Student: The target is the non-heme iron oxygenase ferredoxin subunit from a Gemmatimonadaceae bacterium.

Target sequence: MRTGAQSTEESFGPVAQLVDVPVGELIGVTRSDGERICLANVDGEILAVSDTCTHQDFSLCQGTLLPDAIIECAWHGARFSLHSGKALRPPAETPLPVYSVRVVDGAILVGGRKP

Starting minibinder: QSIRERLREIFRRYLEQLRRHSGPEEFEVYKELYRRYIEGGEELTEESAEEIERALRERGHEVLGRAIRRKLRRLLR

Co-folded model of the target and the binder:
Amino acid sequence: MRTGAQSTEESFGPVAQLVDVPVGELIGVTRSDGERICLANVDGEILAVSDTCTHQDFSLCQGTLLPDAIIECAWHGARFSLHSGKALRPPAETPLPVYSVRVVDGAILVGGRKP
Amino acid sequence: QSIRERLREIFRRYLEQLRRHSGPEEFEVYKELYRRYIEGGEELTEESAEEIERALRERGHEVLGRAIRRKLRRLLR
């Protein structure tokens, strides 16, 4: 069932520790609801997007973090902005869901999708 | 947590994805790499990481080969 929870109020849940995501790294985590999230550490900022490439659903944390907060899918080279989720070149066409992030006392918390 | 355990985890995660996305012949390439480095104990080196990338590039998977090599090289550090 698609719910309005993601469009109205979101709660932040812990998914990882900051020490486990070094600068320049991608790591995949699974939320309690089963959603797969790719975390990226871009120069100390933690960004969170769906781990499912919108081209052919290959895991994005198994791809490459490129300069300027760009993630490249390992399967066919789809590229997305980690800030906006925007598809940046073919084969990417559909944007990635981007998620709200908080870091509290070394814990990375992920909230709902950003609009 | 040993280098062997980390190497096994990297290969396992790629194999899971590749089982879903590749054909039978392509998947055998990835399975052979798993046998050599995980089951056979062949040591990961800069040369072997290059060999893995080359094998994937030769089968039309250049982007994947680069991504896997990048992950493997981080273990060598």

Every structure and binding outcome here comes from computation, not from experiment.

Is it true, as my colleague thinks, that the binder's A67S variant binds more poorly?

Tutor: Yes, it is predicted to bind far more poorly. A67, on helix 4, rests against the target's G63 and A74, and with serine no reliable complex emerges. A hydroxyl may be hard to bury in so snug a spot.

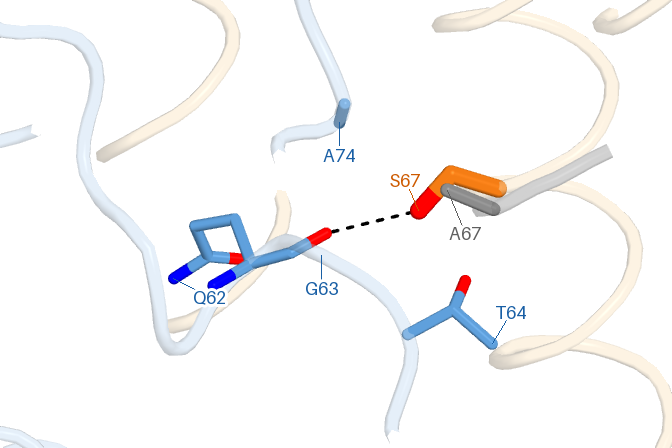
A67S near target Q62, G63, T64 and A74, with the old side chain gray, the new one orange and target residues blue. Here and below, any dashes link polar atoms that lie close in one sampled model; some don't hold up in repeat predictions, and the text doesn't count them.

Student: Tell me whether the Q17L variant gains or loses affinity.

Tutor: It loses a great deal of predicted affinity. Q17, on helix 1, lies against target F58 and S59 and hydrogen-bonds to the S59 backbone. Leucine's side chain cannot make that bond, which may be why the variant has no dependable placement.

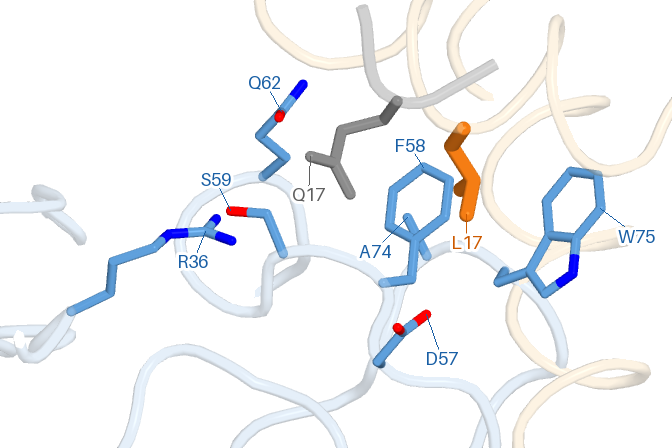
Q17L, overlaid on the template's pose, near target F58 and S59.

Student: After R74L, how well does this binder bind?

Tutor: About as well as before, by prediction, so the template stays. R74, on helix 4, forms a salt bridge with target E25 and a hydrogen bond to the G24 backbone. Leucine only grazes E25, so those polar links seem dispensable here.

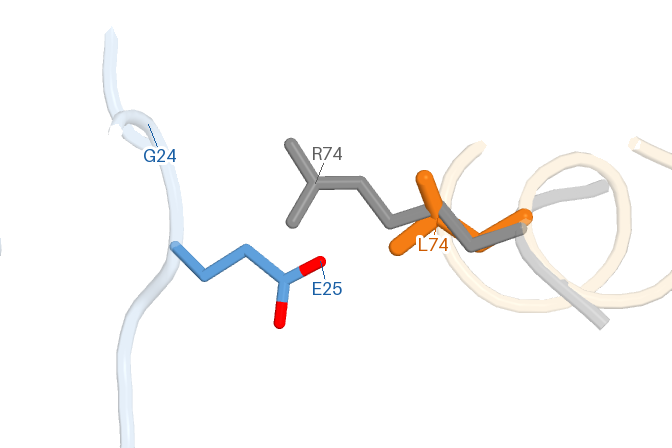
R74L beside target G24 and E25.

Student: Would it bind better or worse after Q17R and S22D?

Tutor: Much worse, the predictions say. The binder gives up the glutamine that bonds to target S59, while loop residue 22, which brushes target W75 in the template, becomes acidic. No convincing bound structure results, and either mutation could be responsible.

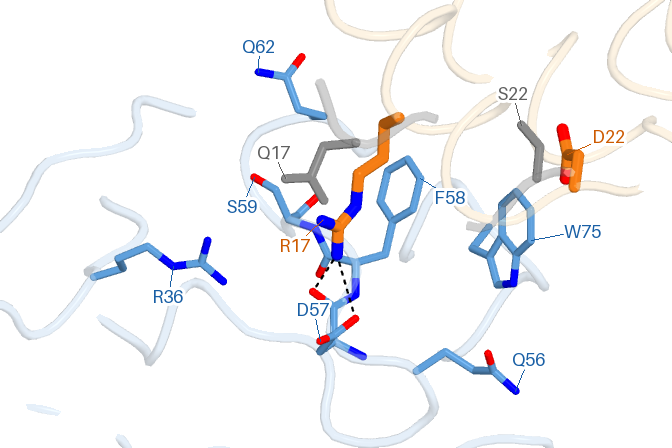
Q17R and S22D, with target residues including F58, S59 and W75.

Student: Rate L18G with R74H: helps, hurts, or neutral?

Tutor: It hurts predicted binding badly, leaving the binder's position uncertain. In the template, L18 on helix 1 touches the target's aromatic F58 and W75, and R74 pairs with target E25. Since R74L is tolerated, I suspect the glycine, which removes a hydrophobic side chain and tends to loosen helices, but the pair cannot prove it.

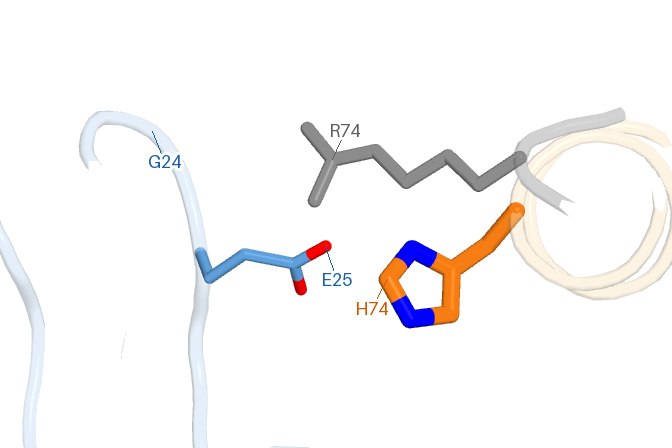
R74H, overlaid on the template's pose, beside target G24 and E25.

Student: Is the Y14V variant worth pursuing for binding?

Tutor: No, it is expected to bind far worse. Y14, on helix 1, leans on target Q62 and hydrogen-bonds to its backbone, whereas valine yields no trustworthy complex. It probably lacks the reach, and it has no hydroxyl.

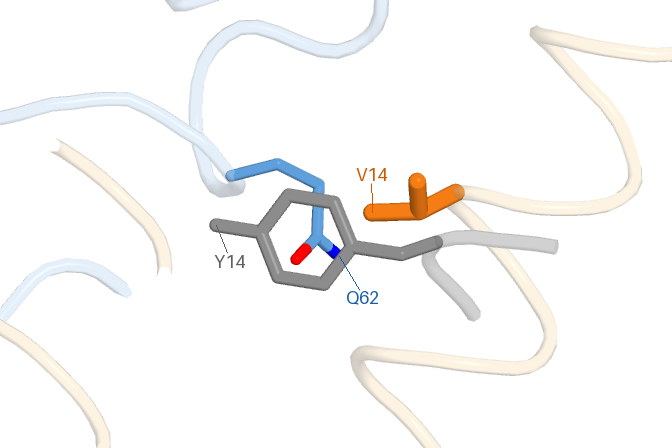
Y14V next to target Q62.

Student: My colleague thinks Q17M binds more poorly than the template. What is your opinion?

Tutor: The prediction agrees with your colleague. The drop is smaller than with leucine, though the binding arrangement is again unresolved. Methionine is flexible like glutamine, but presumably cannot replace its hydrogen bond to target S59.

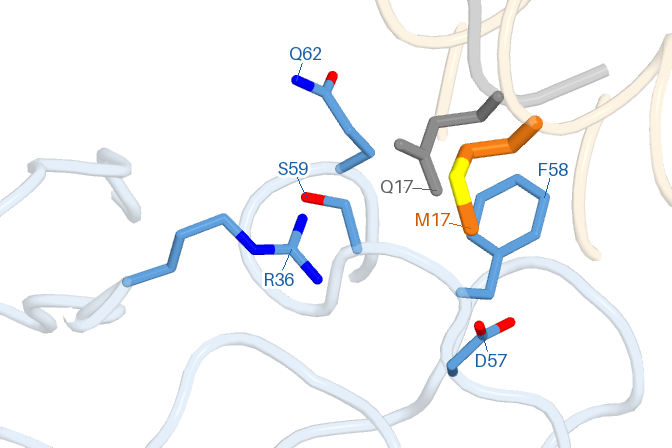
Q17M near target D57, F58 and S59.

Student: Does the R4Q variant gain or lose affinity?

Tutor: It gains predicted affinity and becomes the template. Neither residue at this helix 1 position steadily touches the target. Elsewhere, binder L64 meets target F58, and binder K71 trades a hydrogen bond to the target's C61 backbone for a salt bridge with E25. Binder L18 and R66 let go of target F58 and E72, respectively. These shifts do not clearly explain the gain.

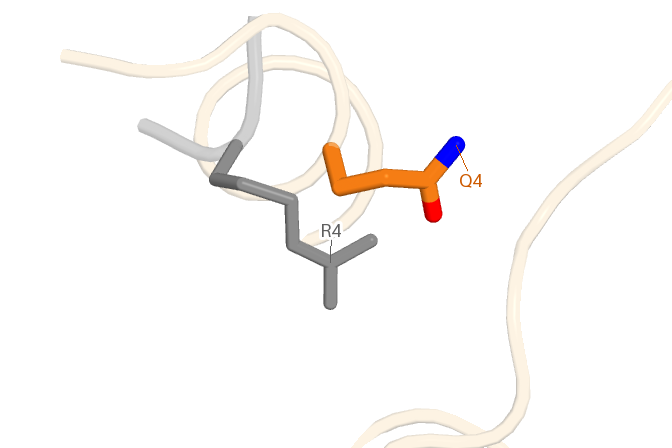
R4Q, with no target residue close enough to draw.

Student: After Q17E and S48E, how well does it bind?

Tutor: Probably less well than the template, as modelled. E17 keeps glutamine's contacts with target F58 and S59, including the backbone hydrogen bond, and position 48, on helix 3, has no lasting target contact either way. Binder L64 leaves F58 and K71 returns from target E25 to C61, but nothing here clearly accounts for the loss.

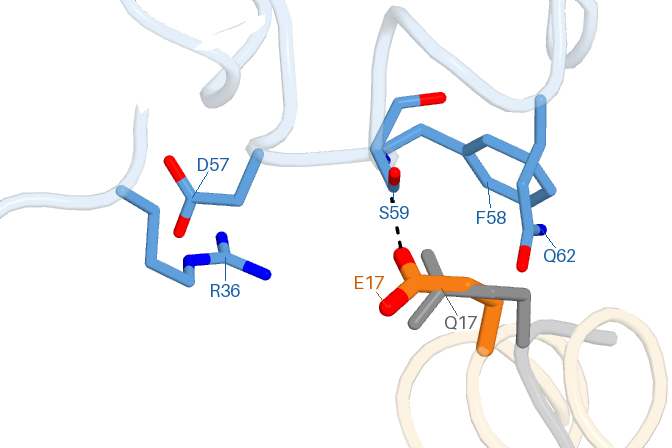
Q17E near target D57, F58 and S59.

Student: Would binding be better or worse after L64V?

Tutor: Worse, going by the prediction. In this template, L64 on helix 4 nestles among target F58, A74 and W75. Valine still touches A74 and keeps the hydrogen bond between the two backbones, but loses both aromatic rings, apparently being too short.

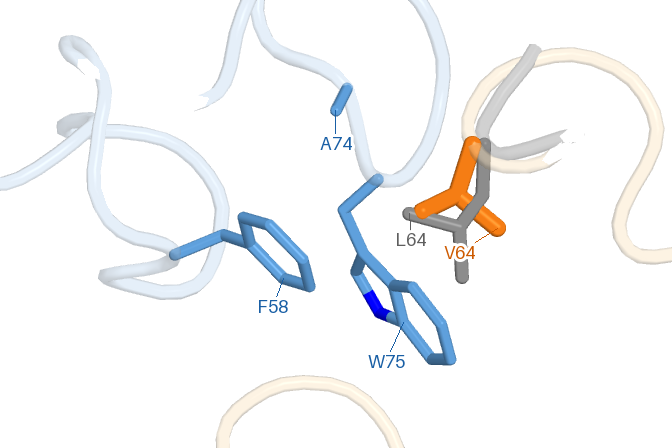
L64V among target F58, A74 and W75.

Student: How would you rate L64F with R66K: helpful, harmful, or neutral?

Tutor: Very harmful to computed binding. Phenylalanine keeps leucine's contacts with target F58, A74 and W75, while lysine, also on helix 4, loses only arginine's faint touch on target E72. The larger ring may fit awkwardly, but the contacts neither explain the drop nor single out a mutation.

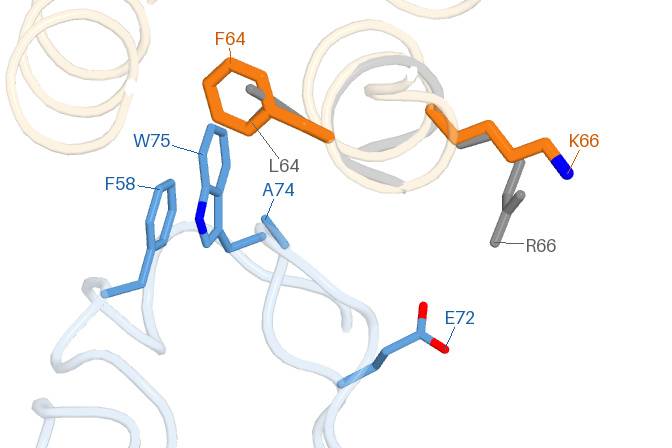
L64F and R66K with target F58, E72, A74 and W75.

Student: Is Q17E with Y34F worth pursuing?

Tutor: Yes, it is predicted to bind better, and both mutations join R4Q in the template. E17 again holds target F58 and S59, while position 34, on helix 2, makes no steady target contact before or after. Binder A67 gains target A74, and binder K71 gains target C61 and Q62, but that also happens when Q17E comes with S48E. The partner mutation therefore seems to matter, for reasons the contacts leave unclear.

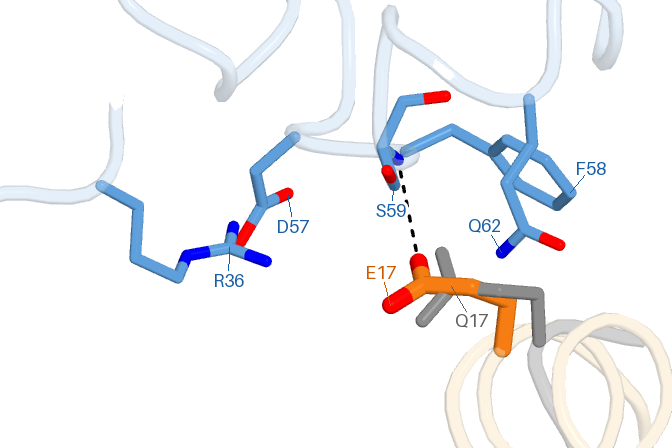
Q17E with target R36, D57, F58, S59 and Q62.

Student: Is my colleague correct that R13G with S22A binds more poorly than the template?

Tutor: No, predicted binding is comparable, and the template is unchanged. R13, on helix 1, hydrogen-bonds through its backbone to target Q62, which glycine only skims. Alanine loses serine's light touch on target W75. Neither side chain appears to contribute much.

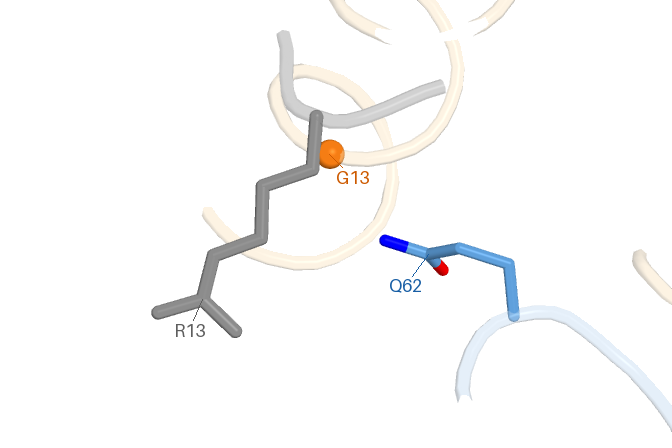
R13G beside target Q62.

Student: Tell me whether V63T gains or loses affinity.

Tutor: Neither; computed affinity is about the same, so valine stays. V63, on helix 4, sits against target A74 and G77, whereas threonine meets E72 and A74, and binder A67 slips off A74. The similar branched shape probably makes threonine an adequate substitute.

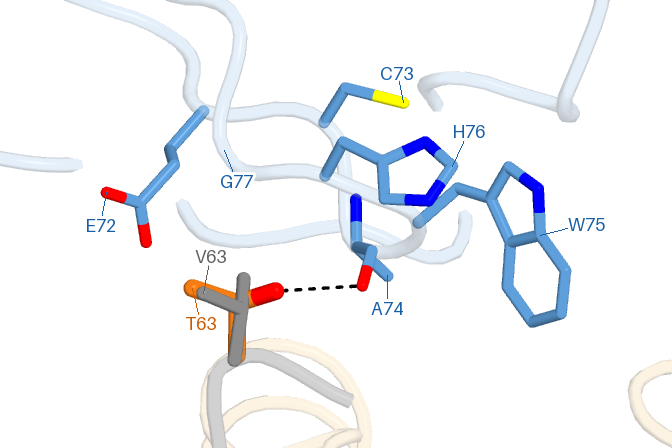
V63T along the target stretch from E72 to G77.

Student: After E17M and R74S, how well does it bind?

Tutor: Far less well, in the prediction. Methionine still covers target F58 and S59 but loses the hydrogen bond, and serine loses the salt bridge to target E25. Given the results for Q17M and R74L, position 17 is the likelier cause, though this variant does not isolate it.

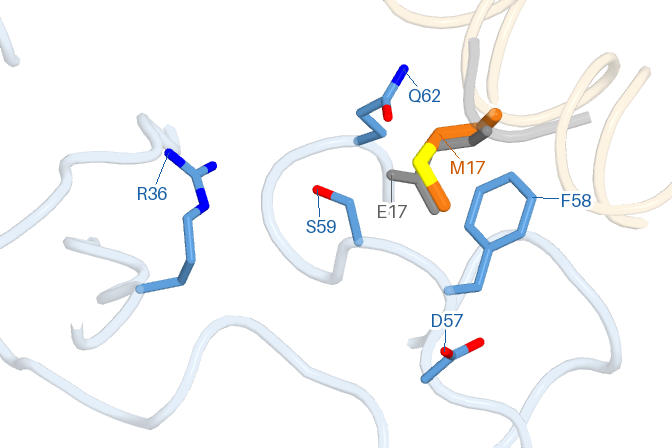
E17M near target F58, S59 and Q62.

Student: Would it bind better or worse after Y37L and E62P?

Tutor: Better, as modelled, and both mutations enter the template. Neither position 37, on helix 2, nor 62, at the start of helix 4, consistently touches the target before or after. The one new contact is between binder V63 and target E72. Proline often suits a helix's first turn and might steady this one, but that is conjecture, and the credit cannot be divided.

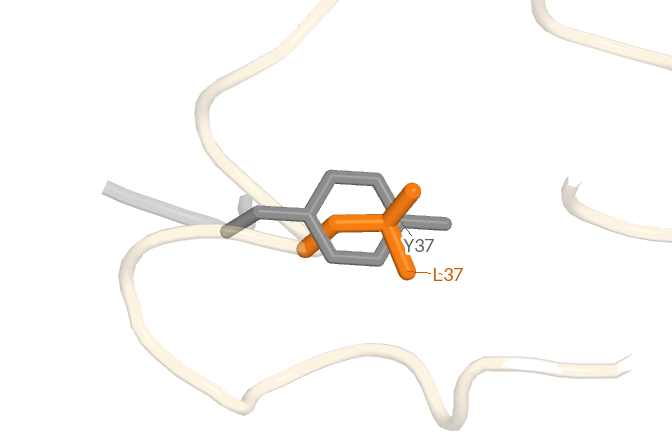
Y37L, with no target residue near enough to show.

Student: Rate Y14R with V63R: helps, hurts, or neutral?

Tutor: It hurts predicted binding severely. R14 still touches target Q62 but lacks tyrosine's hydrogen bond. R63 adds contact with target H76, yet brings its positive charge near target R89, and binder K71 leaves target C61 and Q62 for E25. Both the missing bond and charge repulsion could contribute.

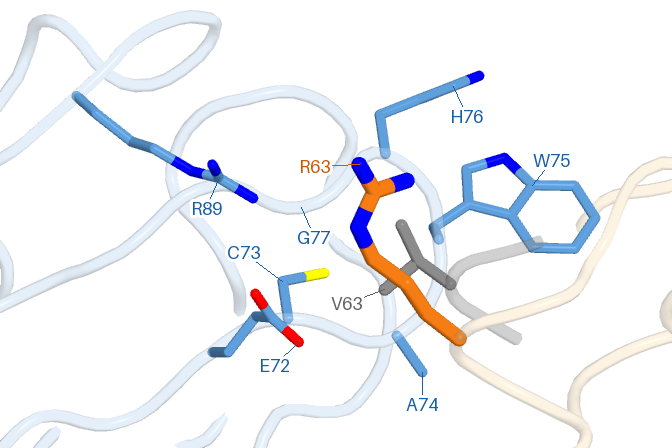
V63R with target residues including E72, A74, H76 and R89.

Student: Is the E17I variant worth pursuing?

Tutor: No, its expected binding is far worse. Isoleucine keeps target F58 but loses S59, hydrogen bond included, and binder V63 parts from target E72. As with leucine and methionine, hydrophobic contact alone seems insufficient here.

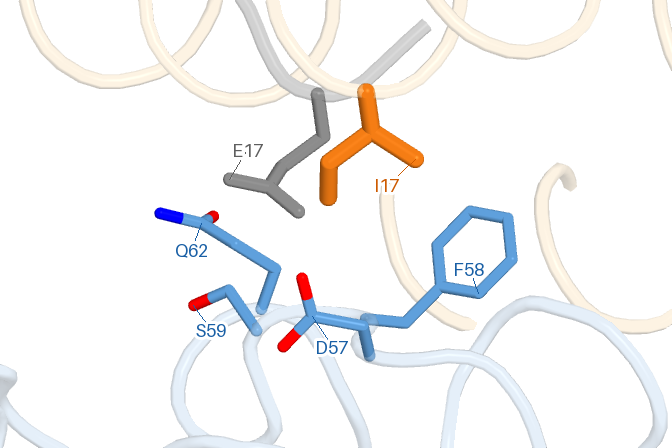
E17I near target D57, F58, S59 and Q62.

Student: Which design comes out best overall?

Tutor: The one carrying R4Q, Q17E, Y34F, Y37L and E62P. It is predicted to bind far better than the start, with a confidently modelled interface.

Final sequence: QSIQERLREIFRRYLEELRRHSGPEEFEVYKELFRRLIEGGEELTEESAEEIERALRERGHPVLGRAIRRKLRRLLR

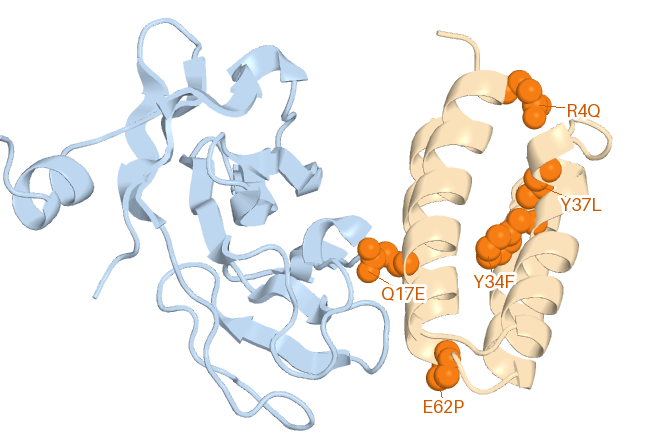
The final complex, with the target pale blue, the binder pale orange and side chains that differ from the start as orange spheres.

Student: So what does this target want from a binder?

Tutor: The predictions favor two helices that combine close packing with hydrogen bonds to the target's backbone. On helix 1, that means tyrosine at 14 for target Q62, and glutamine or glutamate at 17 for target F58 and S59. Binder L18, H21 and H61 gather around target W75, though no variant tests the histidines.

On helix 4, they favor leucine at 64, whose backbone bonds to target A74, alanine over serine at 67, and a compact valine or threonine at 63. Binder R70 and K71 reach target T64 and C61, respectively, but are untested, while the salt bridge from binder R74 to target E25 looks optional.

They argue against hydrophobic residues at 17 and valine at 14 or 64. Arginine at 14, 17 or 63, glycine at 18 and phenylalanine at 64 also fare badly, although each appears only alongside another mutation. Positions outside the interface deserve attention too, since every predicted gain includes a mutation with no steady target contact.